The target was DNA-directed RNA polymerase II subunit 4 from Mesangiospermae.

Target sequence: MSGEEEENAAELKIGDEFLKAKCLMNCEVSLILEHKFEQLQQISEDPMNQVSQVFEKSLQYVKRFSRYKNPDAVRQVREILSRHQLTEFELCVLGNLCPETVEEAVAMVPSLKTKGRAHDDEAIEKMLNDLSLVKRFE

Starting binder sequence: MSRRVRRLVRRLARRVYRRRLERLKAAGEFDDDEDEGFAGVYFPNSDGEPVLVLMMIPAEDDEEADRFADELADLLAELQ

Computed backbone of the complex, before any changes:
Amino acid sequence: MSGEEEENAAELKIGDEFLKAKCLMNCEVSLILEHKFEQLQQISEDPMNQVSQVFEKSLQYVKRFSRYKNPDAVRQVREILSRHQLTEFELCVLGNLCPETVEEAVAMVPSLKTKGRAHDDEAIEKMLNDLSLVKRFE
Amino acid sequence: MSRRVRRLVRRLARRVYRRRLERLKAAGEFDDDEDEGFAGVYFPNSDGEPVLVLMMIPAEDDEEADRFADELADLLAELQ
């Protein structure tokens, strides 16, 4: 029982509220934290002295692992993923891990292939192609 | 955030980031014993809607990870 419940992130037995929660992708968190940091730069000569260690470590993490850096790119990513009948959790996983092939995407989000869903390989490939056109770096 | 929710969020993050964690450990950026780091937060935004954020950041122990989670949740709720 316990081993099987951990094979599919979208099917975790945590309760429906986690599956229906809004998710912020790491690139979205990066924009939020960067915006706050820029505000601190306008009023302080040493803005790193004005932020907690939690702020600093979180910002370092999301900057390191986010593939999308500017607000327009992040918005486009969310818009593209939102069109593909994904749960917020599935959207977040794909936006955080950024698969490049259908095989990778299905490995990251096996729930895409759950019976009754409309995610055949052609649909997934179209999604990935749309994402590939978004500017990934500054 | 309750202790139960923190544990559930950690399980989610570990499954999502399993391959990344393996690569980081192989590169020496995570100790083999640091599987229990900070995993993200689950918090209500200003409209009362639940929000989830997943990440995997090393922590020395559960107390540091819990403090990190509470502080990050407060930070993001304020900025949302």
């Amino acid at each position: 029982m316990s081993g099987e419940e951990e094979e599919n992130a979208a099917e975790l037995k945590i309760g429906d509220e986690f599956l229906k929660a809004k998710c912020l992708m790491n690139c979205e968190v990066s924009l939020i934290l960067e915006h706050k940091f820029e505000q601190l730069q306008q009023i302080s000569e040493d803005p790193m002295n004005q932020v907690s260690q939690v702020f600093e470590k979180s910002l370092q993490y999301v900057k390191r692992f986010s593939r999308y850096k500017n607000p327009d790119a992040v918005r486009q990513v969310r818009e593209i993923l939102s069109r593909h009948q994904l749960t917020e959790f599935e959207l977040c996983v794909l936006g955080n891990l950024c698969p490049e092939t259908v095989e990778e995407a299905v490995a990251m989000v096996p729930s895409l292939k759950t019976k009754g869903r409309a995610h055949d390989d052609e649909a997934i490939e179209k999604m990935l192609n749309d994402l590939s056109l978004v500017k990934r770096f500054e | 955030m309750s202790r139960r929710v923190r544990r559930l969020v950690r399980r989610l993050a570990r499954r999502v980031y399993r391959r990344r964690l393996e690569r980081l450990k192989a590169a020496g950026e995570f100790d083999d014993d640091e599987d229990e780091g900070f995993a993200g937060v689950y918090f209500p935004n200003s409209d009362g809607e639940p929000v989830l954020v997943l990440m995997m950041i090393p922590a020395e122990d559960d107390e540091e990870a819990d403090r990190f989670a509470d502080e990050l949740a407060d930070l993001l709720a304020e900025l949302q």

All structures and binding outcomes described here were predicted from modeled target–binder complexes, not measured.

When V53R was introduced, the predicted complex was far weaker than with the starting design, the initial baseline. Val53, on the binder's second strand, had rested against target Leu24 and Val29. The mutant could not be placed with confidence, so its contacts were unknown, but a long, charged side chain probably suited this hydrophobic patch poorly.

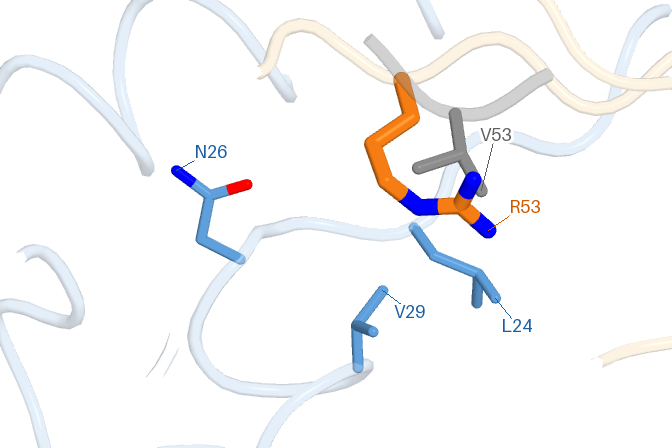
V53R beside target Leu24, Asn26 and Val29, with the old side chain in gray, the new one in orange and target residues in blue. Each close-up shows one of several predicted models, with close polar atoms joined by dashes; some don't hold up in repeat predictions, and the text doesn't count them.

P50T with L52S: predicted binding deteriorated versus the baseline. Both positions lay on the second strand and kept their backbone hydrogen bonds, from binder residue 50 to target Lys22 and from residue 52 to target Lys22 and Leu24. Thr50 still touched target Ala21, while Ser52 met target Phe18 in place of Cys23. Losing leucine's hydrophobic bulk may have mattered, though the substitutions were not tested separately.

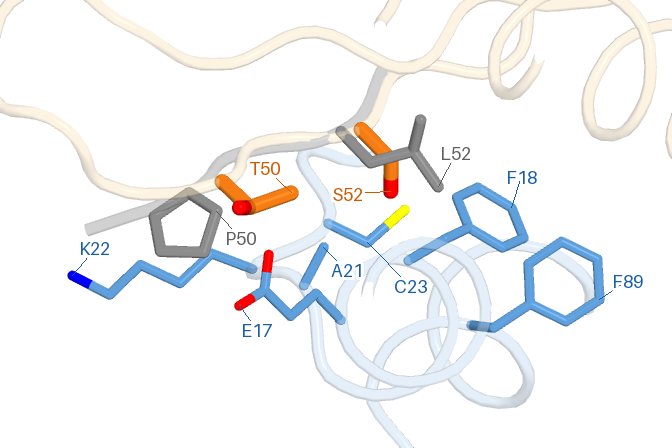
P50T and L52S near target Phe18, Ala21, Lys22 and Cys23.

For Y17K with E29A, the bottom line was poorer predicted binding. Tyr17, on the binder's first helix, had hydrogen-bonded to target Asn26 and Asn96 and leaned on Leu97. Binder Glu29, in a loop, had formed a salt bridge with target Arg64. Neither replacement held a steady contact, and either loss could have contributed.

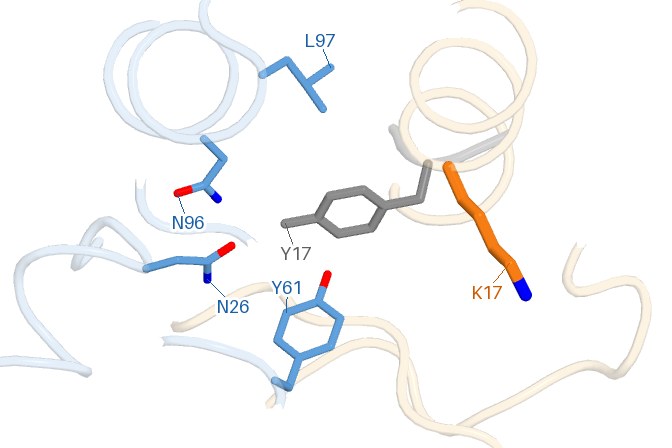
Y17K near target Asn26, Tyr61, Asn96 and Leu97.

The E36V mutant was compared with the baseline, and its predicted binding was better. Glu36, on the binder's first strand, had made no lasting contact, whereas valine settled against target Tyr61. A nonpolar side chain probably suited that aromatic ring better. Nearby, binder Met55 and Met56 lost their contacts with Tyr61, and binder Glu29 traded its salt bridge with target Arg64 for a backbone hydrogen bond. This mutant became the baseline.

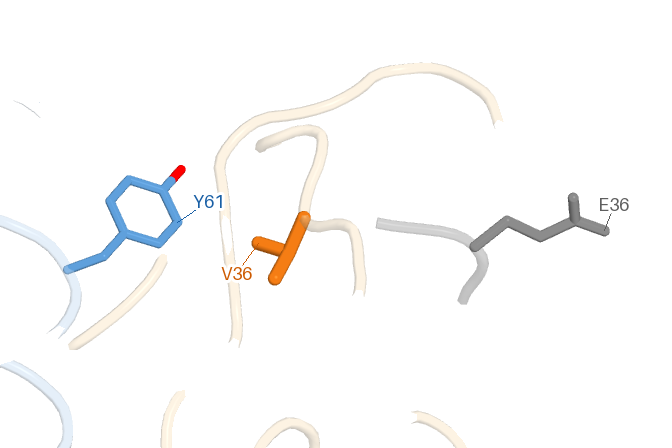
E36V beside target Tyr61, with the old binder laid onto the new pose.

Per the model, V9M with N45D probably left affinity unchanged. Methionine took over valine's contact between the binder's first helix and target Phe18, apparently a fair hydrophobic exchange. Position 45, on the first strand, had no steady target partner as either asparagine or aspartate. The baseline was retained.

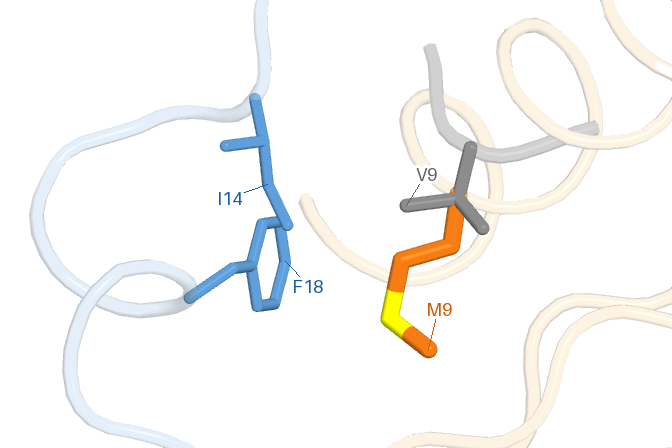
V9M near target Ile14 and Phe18.

When Y17D and F30I were introduced together, the predicted complex was tighter. Binder Asp17 only grazed target Leu97, giving up tyrosine's hydrogen bonds to target Asn26 and Asn96 and its contact with Phe65. In the loop, binder Phe30 had lain against target Tyr61 and Arg64, whereas Ile30 met Phe65. Binder Arg20 gained a hydrogen bond to target Asn26 and no longer sat close to the like-charged target Arg67, while binder Arg19 reached target Met108. This rearrangement may have outweighed the lost tyrosine contacts, but the mutant alone could not apportion credit. Both substitutions joined E36V in the baseline.

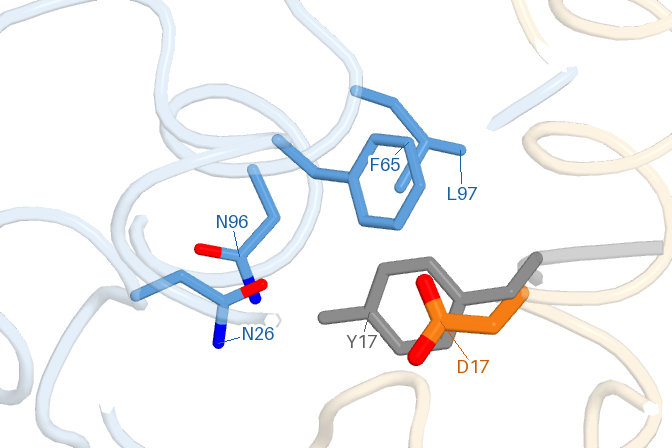
Y17D near target Asn26, Phe65, Asn96 and Leu97.

L52Q: predicted binding deteriorated sharply versus the baseline. Glutamine kept the second strand's backbone hydrogen bonds and leucine's contacts with target Phe18 and Cys23, and even added a hydrogen bond to the backbone of target Ala21. The likely cost was desolvating a polar amide in a hydrophobic site, which the extra bond did not repay.

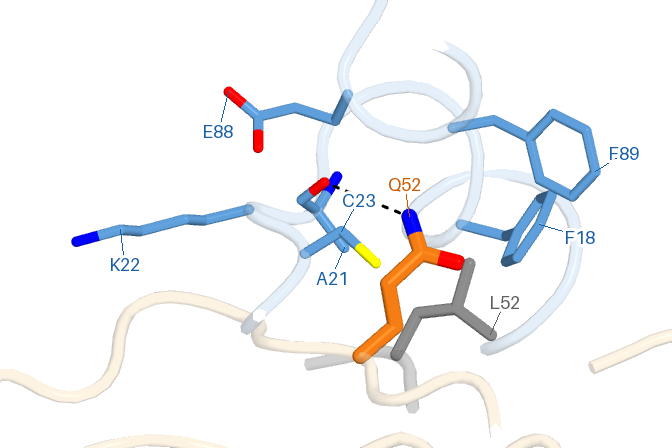
L52Q among target Phe18, Ala21, Cys23 and Phe89.

For R4F with V51K, the bottom line was much poorer predicted binding. Position 4, on the binder's first helix, had no steady contact before or after. On the second strand, Lys51 still touched target Leu24, as valine had. Lysine was the likelier culprit, since it replaced a good strand former and brought positive charge near target Leu24 and Lys22, but it was not tested alone.

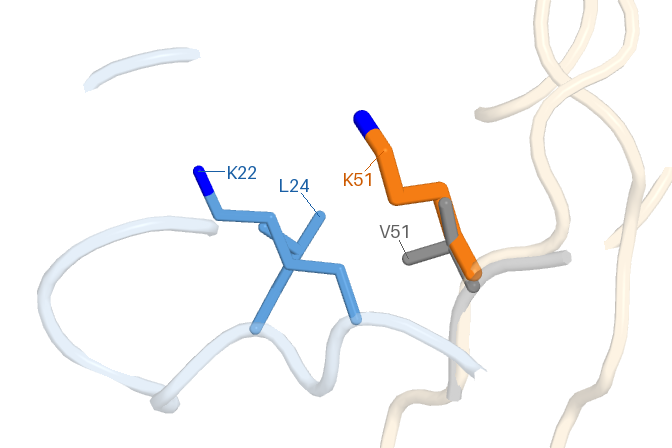
V51K beside target Lys22 and Leu24.

The I30F mutant was weighed against the baseline, and its predicted binding was worse. Restoring phenylalanine to the binder's loop kept the contact with target Phe65 and added one with Arg64, while binder Arg23 lost touch with target Met108. Because Asp17 stayed in place, this reversal showed that isoleucine was favored in that background, perhaps because a compact, branched side chain fitted Phe65 better than another ring did.

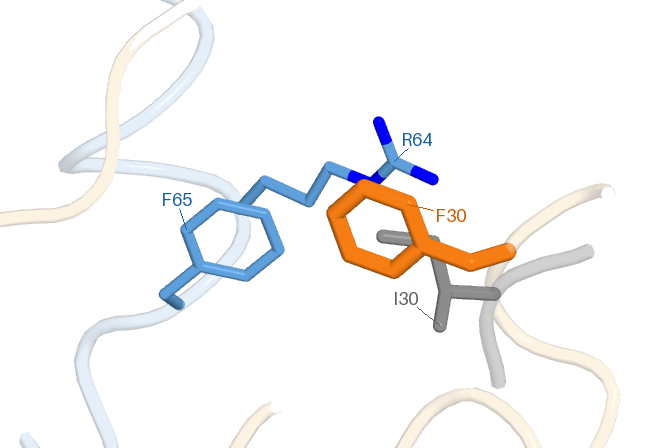
I30F beside target Arg64 and Phe65.

Per the model, R11E with I30V probably did not alter affinity. Position 11, on the binder's first helix, had no steady target contact with either charge. Val30 preserved the contact with target Phe65, consistent with a preference for small, branched hydrophobic residues there. Neither substitution was kept.

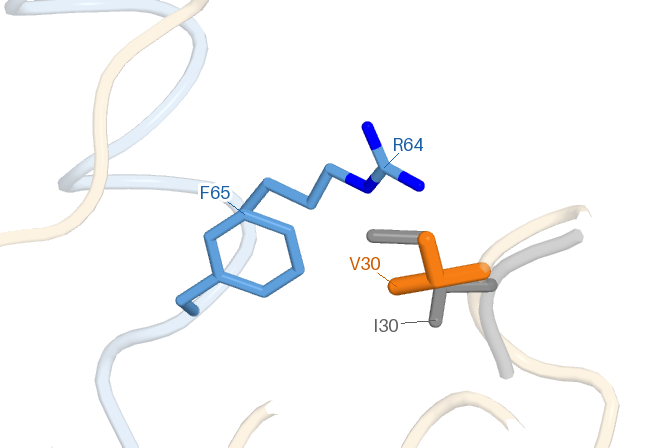
I30V beside target Arg64 and Phe65.

When L12M was introduced, the predicted complex was about as tight as the baseline. Methionine reached from the binder's first helix to target Phe18 and Phe89, just as leucine had. This aromatic patch seemed to accept either similarly sized nonpolar side chain, and leucine stayed.

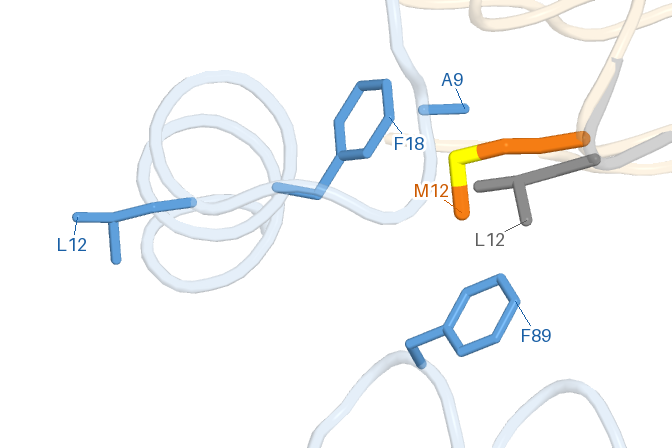
L12M near target Phe18 and Phe89.

R23Y with E29R: predicted binding fell far below the baseline. On the binder's first helix, Tyr23 touched target Met108 but lacked arginine's hydrogen bond to the backbone of target Leu97. In the loop, Arg29 kept the backbone hydrogen bond to target Arg64 but placed a positive charge close to target Arg67. The lost bond and the repulsion were both plausible causes.

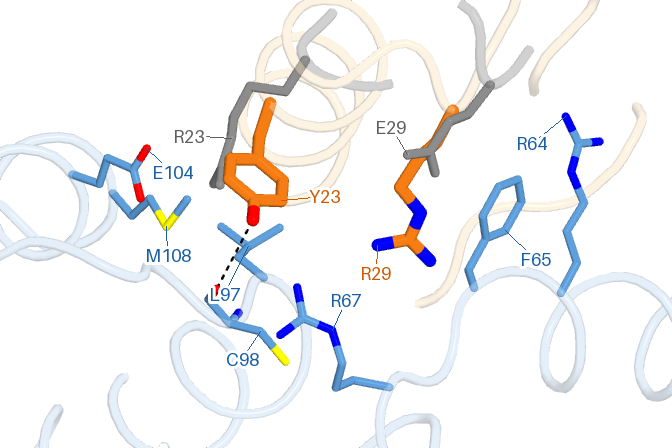
R23Y and E29R near target Arg64, Arg67, Leu97 and Met108.

For L52V with Q80F, the bottom line was poorer predicted binding. Binder Val52 retained the strand pairing and the contacts with target Phe18 and Cys23. At the binder's C-terminus, Phe80 touched target Leu24 and Ile32, as glutamine had. These unchanged partners did not explain the decline. Valine may have filled leucine's space less well, but Phe80 could also have been responsible.

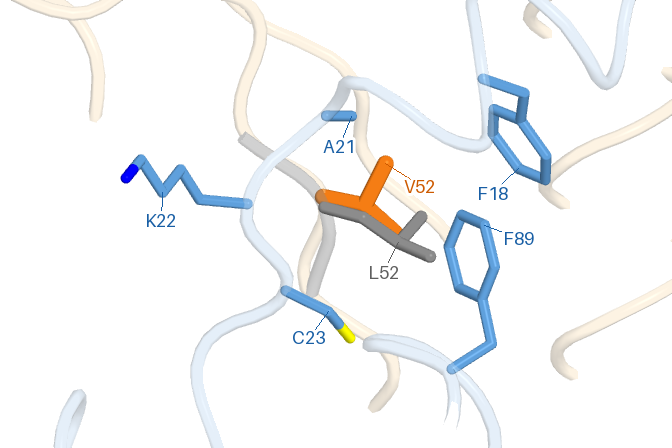
L52V among target Phe18, Ala21, Cys23 and Phe89.

The R11Q mutant was compared with the baseline, and its predicted binding was equivalent. Neither side chain held on to the target, in keeping with the earlier tolerance of glutamate at this helix position. Binder Arg23 again lost its contact with target Met108, which suggested that this contact counted for little. The baseline stood.

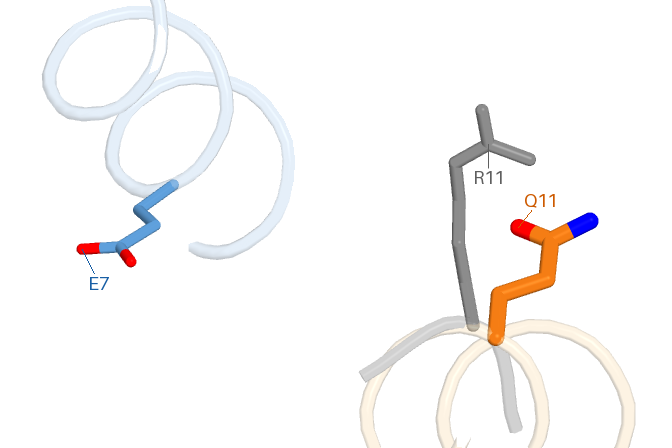
R11Q near target Glu7.

Per the model, F68W probably made no difference to affinity. Phe68, on the binder's second helix, had lain against target Val54, Lys57 and Ser58. Tryptophan kept the Val54 and Lys57 contacts and hydrogen-bonded to Ser58, but binder Met55 and Pro58 lost their respective contacts with target Ser58 and Lys57. The gains and losses may have canceled, and phenylalanine was retained.

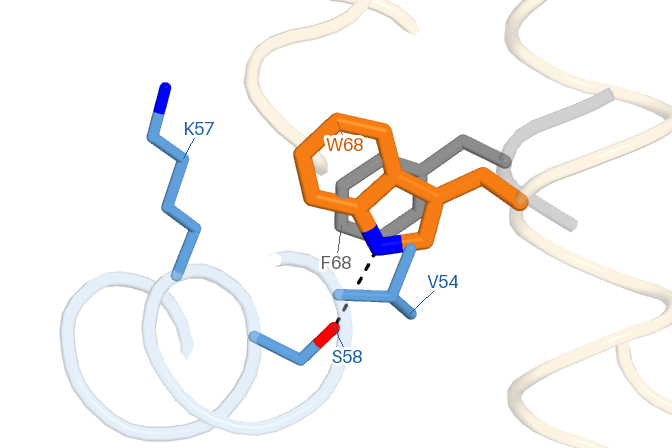
F68W beside target Val54, Lys57 and Ser58.

When L8F and I30N were introduced together, the predicted complex was far weaker. On the binder's first helix, Phe8 kept leucine's contact with target Ile14 and also reached Phe18. Binder Asn30 left target Phe65 and only brushed Arg64. Losing the loop's hydrophobic contact fitted the other results at position 30, although crowding by Phe8 could not be excluded.

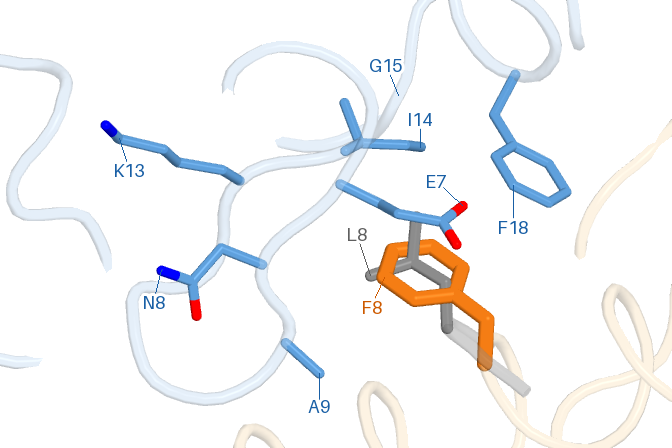
L8F near target Ile14, Gly15 and Phe18.

E34M: predicted binding deteriorated versus the baseline. Glu34, in the binder's loop, had hydrogen-bonded to target Tyr61 and formed a salt bridge with Arg64. Methionine rested against Tyr61 but could make neither polar interaction, and a new backbone hydrogen bond from binder Asp35 to Tyr61 apparently did not compensate. The carboxylate seemed better matched to this spot.

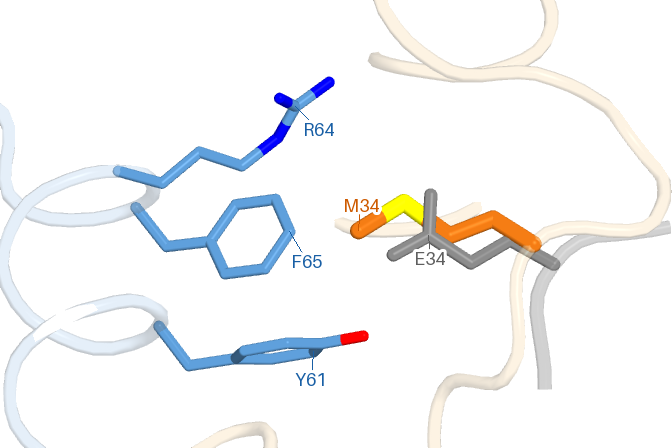
E34M near target Tyr61, Arg64 and Phe65.

The best design overall carried Y17D, F30I and E36V. It was predicted to bind far better than the starting design, with a confidently modeled interface.

Final binder sequence: MSRRVRRLVRRLARRVDRRRLERLKAAGEIDDDEDVGFAGVYFPNSDGEPVLVLMMIPAEDDEEADRFADELADLLAELQ

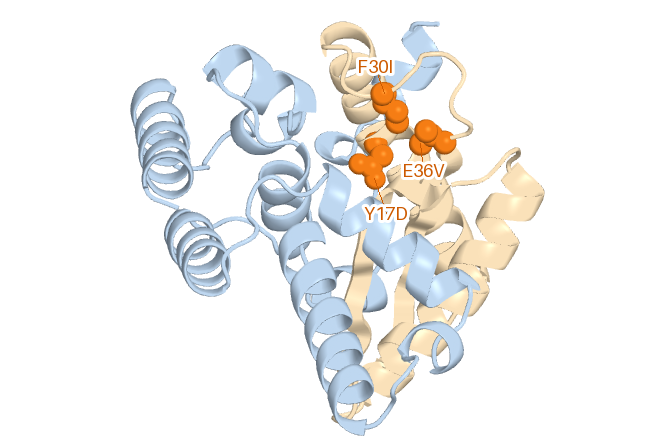
The final complex, with the target in pale blue, the binder in pale orange and side chains that differ from the start as orange spheres.

Overall, the predictions favored a binder whose second strand paired with the backbone of target Lys22 and Leu24 and carried hydrophobic side chains: Val51 and Val53 against target Leu24, and Leu52 against target Phe18 and Cys23. Every mutant that altered these positions fared worse, most clearly with arginine at 53 or glutamine at 52. Binder positions 9 and 12 covered target Phe18, and both accepted methionine. The second helix offered nonpolar contacts along the target's helix from Val54 to Ser58, with either phenylalanine or tryptophan at binder position 68.

Around target Tyr61 and Phe65, the models favored compact nonpolar residues, namely valine at binder position 36 and isoleucine or valine at 30. Next to them, binder Glu34 supplied an acidic partner for target Arg64, while binder Arg20 and Arg23 hydrogen-bonded to the target backbone around Asn96 and Leu97. Binder position 11 was permissive, and the best design did without Tyr17. The changes to avoid, on these predictions, were polar or charged side chains on the strand's hydrophobic contacts, phenylalanine at 30, loss of the acid at 34 and, less certainly, asparagine at 30 or positive charge near target Arg67.